The starting design was a 94-residue minibinder that lay with its second and third helices against the target, phosphopantetheine adenylyltransferase from Alkaliphilus metalliredigens.

Target sequence: MKVGIYPGSFDPITNGHIDIIKRASEIYDRVIVSVMQNPNKNPMFTLGERVALIEQIIQPYSNIEVDCFSGLLIDYAREKGAKVIIKGLRAVSDFEYELQMALMNRKLCPEVETVFLMTNSQYSYLSSSLVKEVAKFKGDVSEFVPEIVLQAMSKKS

Starting binder: MSFKELLKKAGDLLYKIVMEGGDIEDIREYENTKQQIYKIVEEDEEGDEERKELVRQLLEAEVLMLKVIAEGGDKELIKQFLKKIKEIFEKLNN

A model of the two together, with the target as the first chain:
Amino acid sequence: MKVGIYPGSFDPITNGHIDIIKRASEIYDRVIVSVMQNPNKNPMFTLGERVALIEQIIQPYSNIEVDCFSGLLIDYAREKGAKVIIKGLRAVSDFEYELQMALMNRKLCPEVETVFLMTNSQYSYLSSSLVKEVAKFKGDVSEFVPEIVLQAMSKKS
Amino acid sequence: MSFKELLKKAGDLLYKIVMEGGDIEDIREYENTKQQIYKIVEEDEEGDEERKELVRQLLEAEVLMLKVIAEGGDKELIKQFLKKIKEIFEKLNN
């Protein structure tokens, strides 16, 4: 059974993240969307809120689940029996940093591989940070996030 | 660095990245410079809605430009967005 984990803060989950999740669901037998406990001082959504939003978004998929974790990603991956850590690449991704992290994770746990998936070009610029910045300055983010996330964001301000 | 200097730096970096082929260091510096600009505008005195509206317009223009670039875009259209972004930076400086 090929199990992939897709870790991230998902604060909030974006249409770019959902594109990666969909692509991963077509490749792997099981995908775990793994919400990191984020030490950021000022997250937009609580861990519970992020998990709940993702849970609603993934309902159509029989092979996707959501989980949360803290601590080292590689320890979490080992605990879950995951063979693959899925990372999304965007036009502005720092590939050298991601490669260094993937190599370190492989040294720590040779049975776990990091796989990079490219988002659709229309999402290549999209990040949670961009969504939050546009929303902070009262811009329209309706095309960047699903409707349930858009509604949740509107209640925050 | 002053707000005026940040705006000029951001504009110069954006032009280099889009028109002259900036490297990963240029991209990191541009993002860092923009975060400093946004922080100053957000933390400015309450009621300075003109600058906040200009940042909203800046972000909208950048998103549209990035979409054009991502779709293999028309160089002429990209230049129009760069001109618009430069005009917004100039208005922010006022």
């Amino acid at each position: 059974m090929k199990v992939g984990i897709y870790p991230g803060s998902f604060d909030p989950i974006t249409n770019g993240h959902i594109d990666i999740i969909k692509r991963a669901s077509e490749i792997y037998d099981r995908v775990i969307v793994s919400v990191m406990q984020n030490p950021n001082k000022n997250p937009m959504f609580t861990l519970g809120e992020r998990v709940a939003l993702i849970e609603q978004i993934i309902q159509p998929y029989s092979n996707i689940e959501v989980d949360c974790f803290s601590g080292l990603l590689i320890d979490y991956a080992r605990e879950k029996g995951a063979k693959v850590i899925i990372k999304g690449l965007r036009a502005v991704s720092d590939f050298e940093y991601e490669l260094q992290m993937a190599l370190m994770n492989r040294k720590l746990c040779p049975e776990v591989e990091t796989v990079f998936l490219m988002t659709n070009s229309q999402y290549s610029y999209l990040s949670s940070s961009l969504v939050k910045e546009v929303a902070k300055f009262k811009g329209d983010v309706s095309e960047f996030v699903p409707e349930i996330v858009l509604q949740a964001m509107s209640k925050k301000s | 660095m002053s707000f005026k200097e940040l705006l000029k730096k951001a504009g110069d970096l954006l032009y280099k990245i889009v028109m002259e082929g900036g490297d990963i260091e240029d991209i990191r510096e541009y993002e860092n410079t923009k975060q400093q600009i946004y922080k100053i505008v957000e933390e400015d005195e309450e009621g300075d809605e003109e600058r906040k509206e200009l940042v909203r317009q800046l972000l909208e223009a950048e998103v549209l430009m990035l979409k054009v670039i991502a779709e293999g875009g028309d160089k002429e259209l990209i230049k129009q967005f760069l001109k618009k972004i430069k005009e917004i930076f100039e208005k922010l400086n006022n």

From helix 2, binder R28 formed a salt bridge with target D94, Q35 hydrogen-bonded to target E133, and E42 lay against target K136. Binder Y38, K52, V55, R56 and L59 surrounded the target's F137. Farther along helix 3, V63, L66 and K67 met target Y125, with K67 also pairing with target E143. All structures here were modeled, and every verdict on binding is a prediction drawn from a computed interface score. Each round was judged against the incumbent, the best design up to that point.

Round 1 tried V55→A, which was predicted to be very harmful. The valine had rested against target F137, and with alanine the complex could not be modeled reliably. Losing two methyl groups probably left a gap beside the aromatic ring.

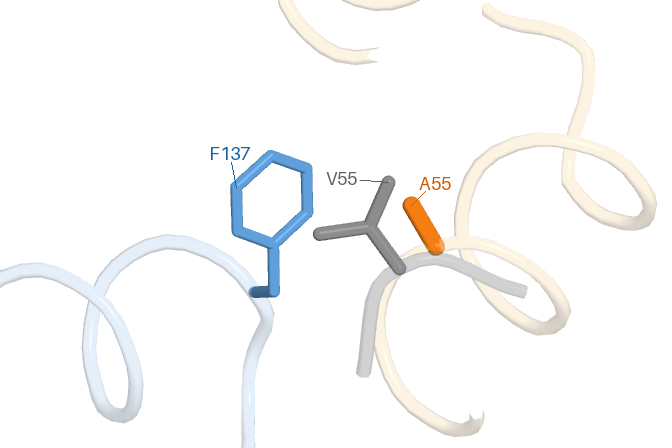
V55→A beside target F137, with the old side chain gray, the new one orange and the target blue. Each close-up shows one of several predicted models, with close polar atoms joined by dashes; the description keeps to bonds found in a majority of the models.

In round 2, G11→A scored above the incumbent and replaced it. Neither residue made lasting contact with the target from this spot in helix 1. Alanine favors a helix more than glycine does, so the benefit may have come from a steadier fold.

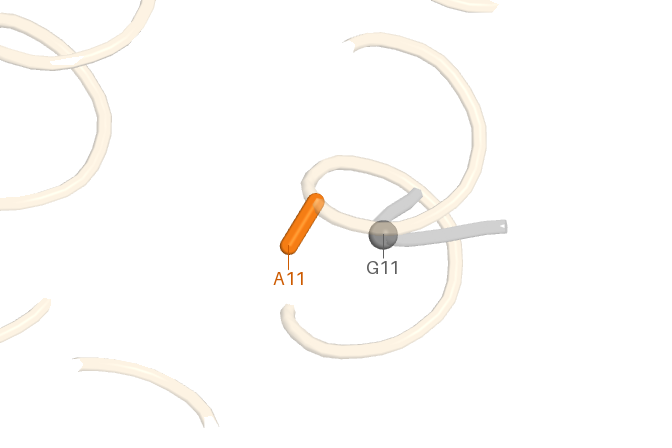
G11→A, with no target residue near enough to draw.

G47→N, in round 3, was predicted to be harmless but no help, and was not kept. This loop position stayed clear of the target either way, and asparagine can often adopt the backbone angles of a loop glycine.

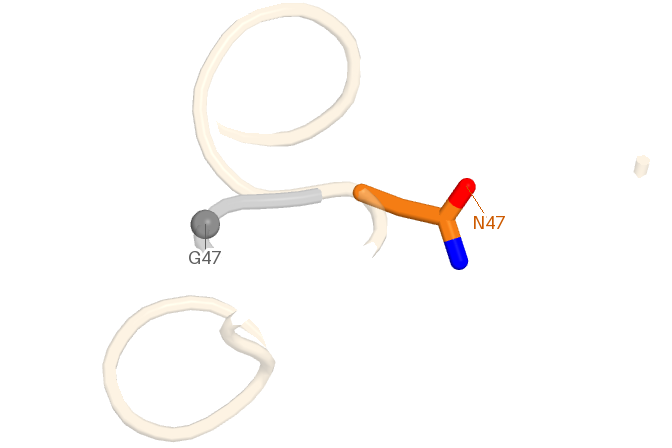
G47→N, with no target residue in range.

Round 4 combined V41→F/K52→L/V55→Y and scored far below the incumbent. V55 had pressed on target F137, while V41 and K52 only grazed it. Two new aromatic rings may have overcrowded that neighborhood, but with no dependable pose the fault could not be assigned.

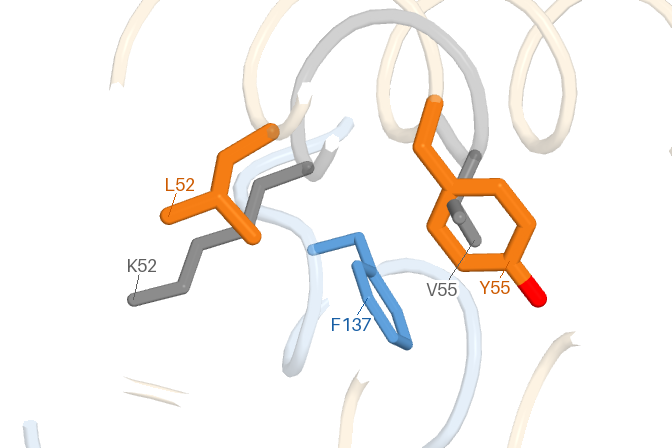
V55→Y and K52→L near target F137, overlaid on the earlier pose.

E42→D/R56→E/A70→K was markedly inferior by the score in round 5, and its placement was uncertain. E42 had paired with target K136, R56 had lain along target F137, K138 and G139, and A70 had brushed target S121 and S124. A shorter acid, a reversed charge or a long lysine could each have disturbed the fit.

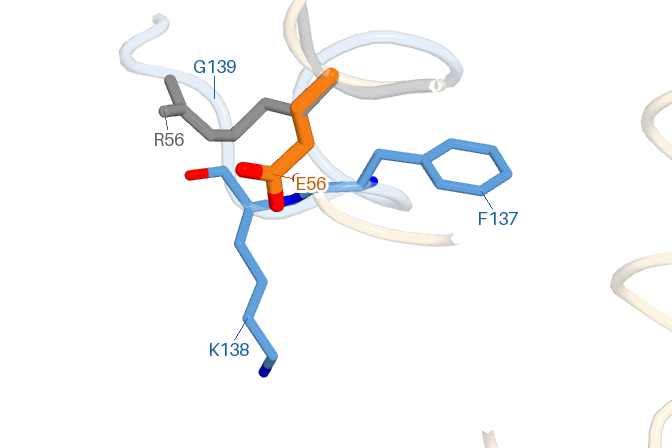
R56→E with target F137, K138 and G139, overlaid on the earlier pose.

For round 6, E42→A/L59→Y/E62→Q was predicted to be strongly harmful. No trustworthy complex emerged. Glutamine would have relieved the like-charge pairing of E62 with target E133, but alanine gave up the salt bridge to target K136, and tyrosine may have been too large where L59 had fitted against target V134 and F137.

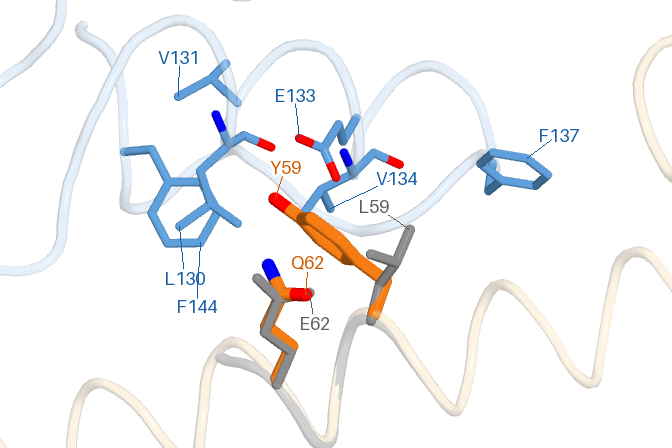
L59→Y and E62→Q near target L130, E133, V134 and F137, overlaid on the earlier pose.

Round 7 brought V41→F/V63→K/A70→K, which scored well below the incumbent. Positions 41 and 70 had been marginal contacts, whereas V63 had sat on target L130 and F144. Placing a charge on that hydrophobic patch was a plausible cause, though the pose was too uncertain to confirm it.

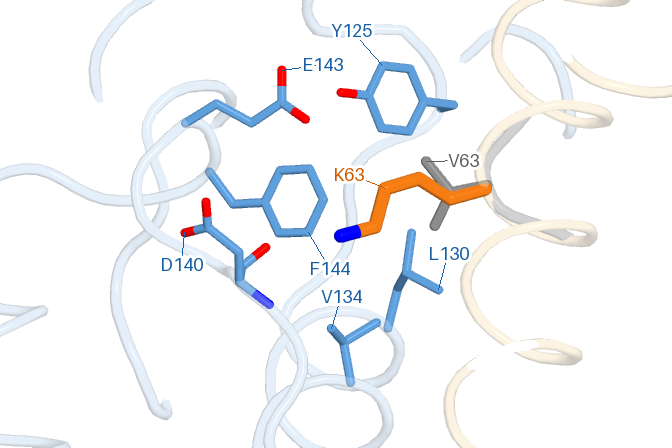
V63→K near target Y125, L130 and F144, overlaid on the earlier pose.

With E42→Q in round 8, the score was essentially unchanged and the incumbent stayed. The salt bridge to target K136 gave way to packing against target K136 and F137, and binder V63 picked up target Y125. The charge at 42 thus seemed dispensable when a side chain of similar length remained.

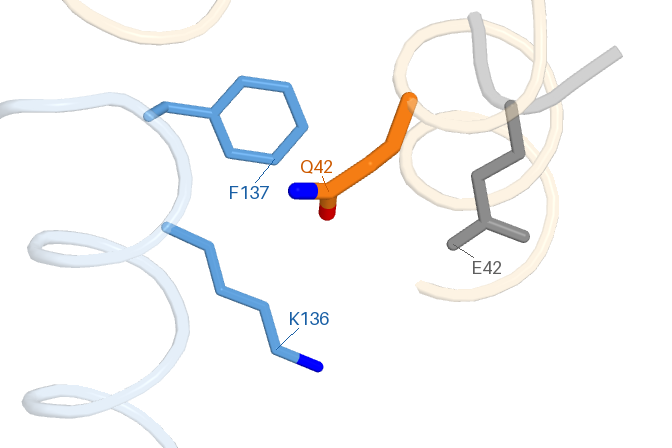
E42→Q beside target K136 and F137.

K34→L/K52→M/L66→F, the set in round 9, was greatly inferior by the score and yielded no convincing pose. K34 had formed a salt bridge with target E133, which leucine cannot do. K52 had only skimmed target F137, and L66 had leaned on target Y125, where phenylalanine might have fitted less well.

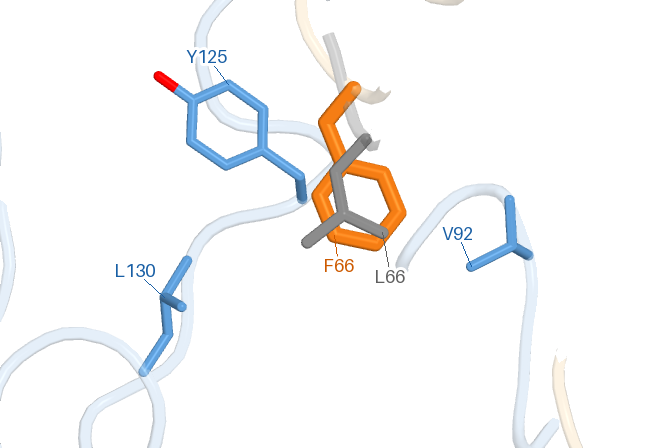
L66→F among target V92, Y125 and L130.

Round 10 made K86→L/I88→F/F89→Y, which was predicted to be helpful, and all three substitutions were carried forward. These helix 4 positions had no stable contact with the target before or after. Better packing within the binder was possible, but the contacts did not explain the gain.

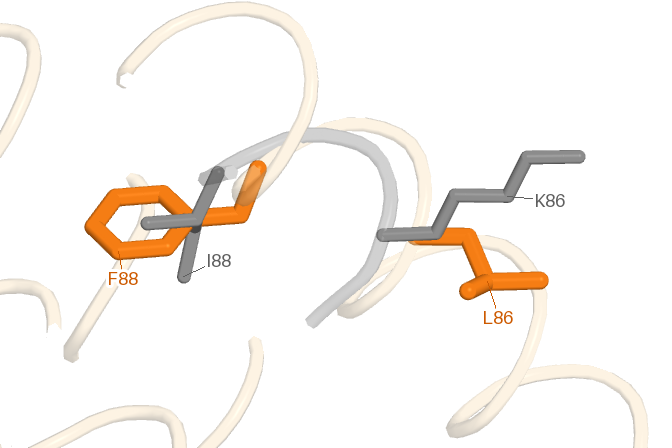
K86→L and I88→F, with no target residue close enough to show.

In round 11, Q35→H/V55→L/A70→Y fell far below the incumbent's score, with no reliable pose. Q35 no longer held a steady contact in the incumbent, V55 still met target F137, and A70 lightly touched target S121, S124 and Y125. Extra bulk at 55 or 70 may have pushed helix 3 away.

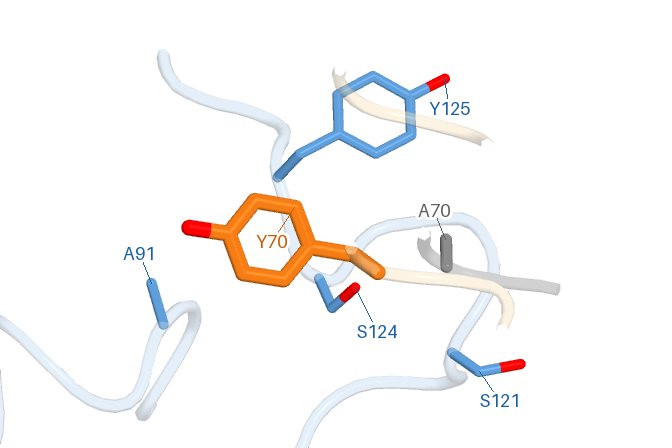
A70→Y near target A91, S121, S124 and Y125.

Y38→H/E62→I/E71→I was predicted to do substantial harm in round 12, and the binder could not be placed with confidence. Y38 had covered target E133 and F137, a job the smaller histidine might do poorly. The isoleucines removed one acid near target E133 and another at the fringe, by target S121 and Q122; their separate effects were unknown.

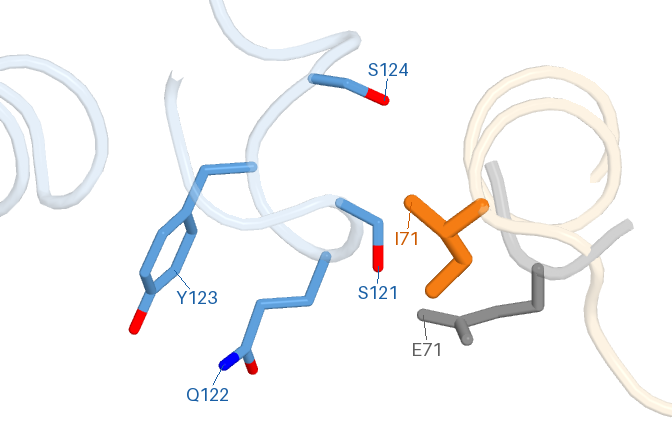
E71→I beside target residues S121 to S124, overlaid on the earlier pose.

Round 13 tested F81→Y, which was inferior by the score. Neither ring, on helix 4, engaged the target, yet the interface shifted. Binder K34 lost its salt bridge to target E133 and E62 moved away from that acid, while E42 gained packing on target K136 and L59 on target V134. The added hydroxyl may have unsettled the binder's own packing.

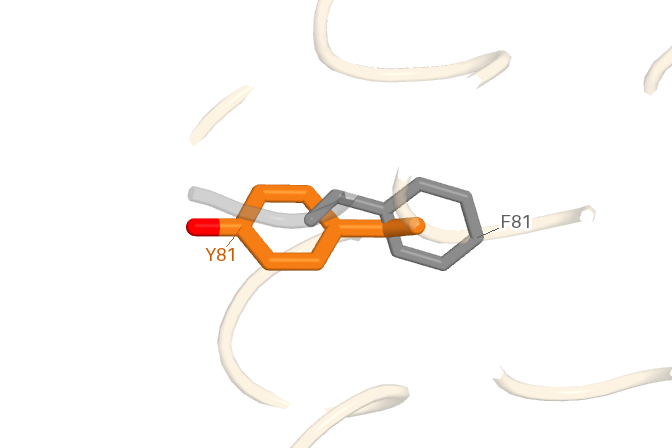
F81→Y, with no target residue within drawing range.

The substitutions of round 14, K34→E/L59→R/E71→L, scored far below the incumbent and left the pose unresolved. Glutamate at 34 would turn attraction to target E133 into repulsion, and arginine would put a charge where L59 had met target F137. E71 had made only glancing contact with target S121 and Q122.

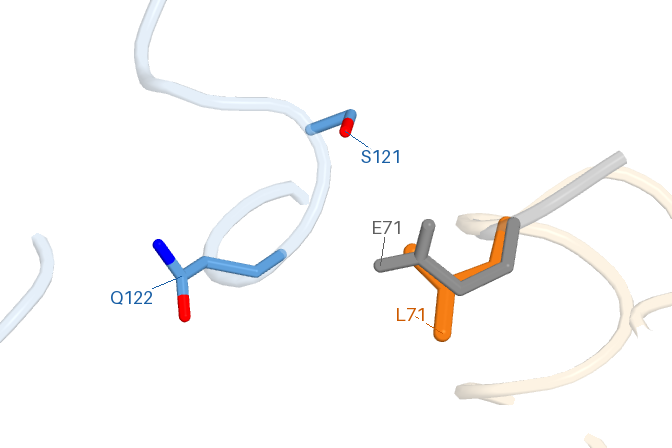
E71→L near target S121 and Q122, overlaid on the earlier pose.

Round 15 introduced K52→A/L59→F/V63→P, predicted to be severely harmful. K52 and L59 had both lain against target F137, and V63 against target F144. No credible complex remained. Proline probably distorted helix 3, though the reshaped surface around F137 could also have contributed.

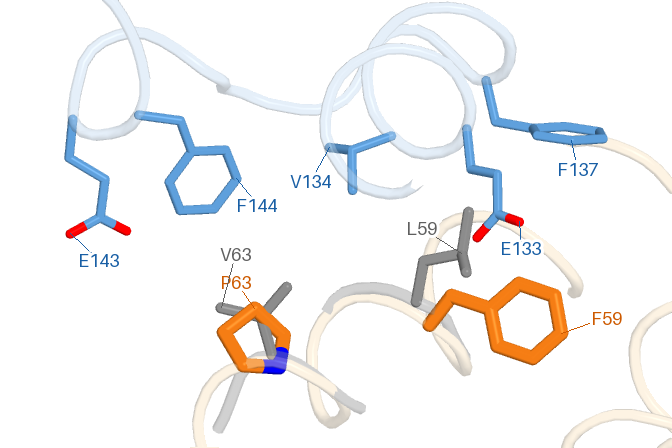
L59→F and V63→P near target V134, F137 and F144, overlaid on the earlier pose.

In round 16, Y15→E/D48→Q/E62→Y was superior by the score and became the incumbent. Positions 15 and 48 stayed off the target. E62 had sat unfavorably near target E133, whereas Y62 packed against target L130. Binder I24, E42 and L59 gained packing on target D94, K136 and E133 respectively, and V41 lost touch with target F137. Trading repulsion for a hydrophobic contact was an attractive explanation, but the substitution at 62 was never tested alone.

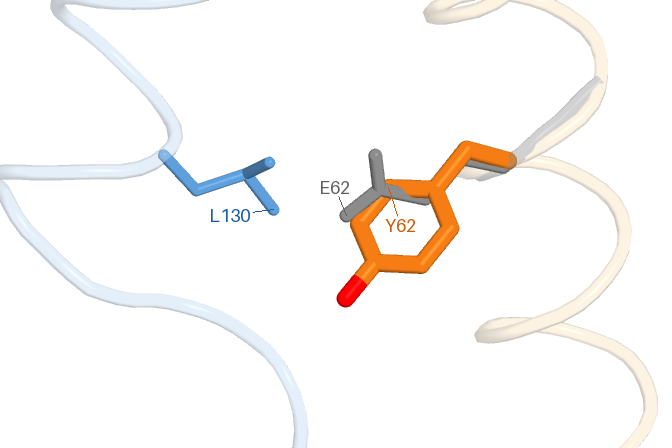
E62→Y beside target L130.

That design was the best overall. It carried G11→A/Y15→E/D48→Q/E62→Y/K86→L/I88→F/F89→Y, scored far above the start and had a confidently modeled interface.

Final binder: MSFKELLKKAADLLEKIVMEGGDIEDIREYENTKQQIYKIVEEDEEGQEERKELVRQLLEAYVLMLKVIAEGGDKELIKQFLKKILEFYEKLNN

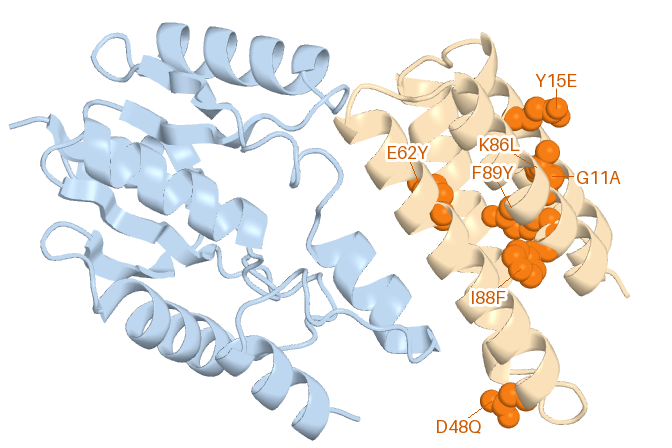
The final complex, with the target pale blue, the binder pale orange and the side chains changed from the start as orange spheres.

The predictions favored a close-fitting surround for target F137: tyrosine at binder position 38, valine at 55, leucine at 59, and the long side chains of K52 and R56. They also favored hydrophobic cover from Y62, V63 and L66 over the target's L130, F144 and Y125. At the edges, binder K34 and K67 paired with target E133 and E143, and either glutamate or glutamine served at 42, facing target K136. Away from the interface, alanine was preferred to glycine at 11, and phenylalanine to tyrosine at 81.

The clearest thing to avoid was shrinking V55. Every variant with a larger residue at 55, 59 or 70, a lysine or proline at 63, or no lysine at 34 also scored poorly, although each carried other substitutions too. Binder acids close to target E133 looked undesirable on chemical grounds, and one, E31, remained in the final design.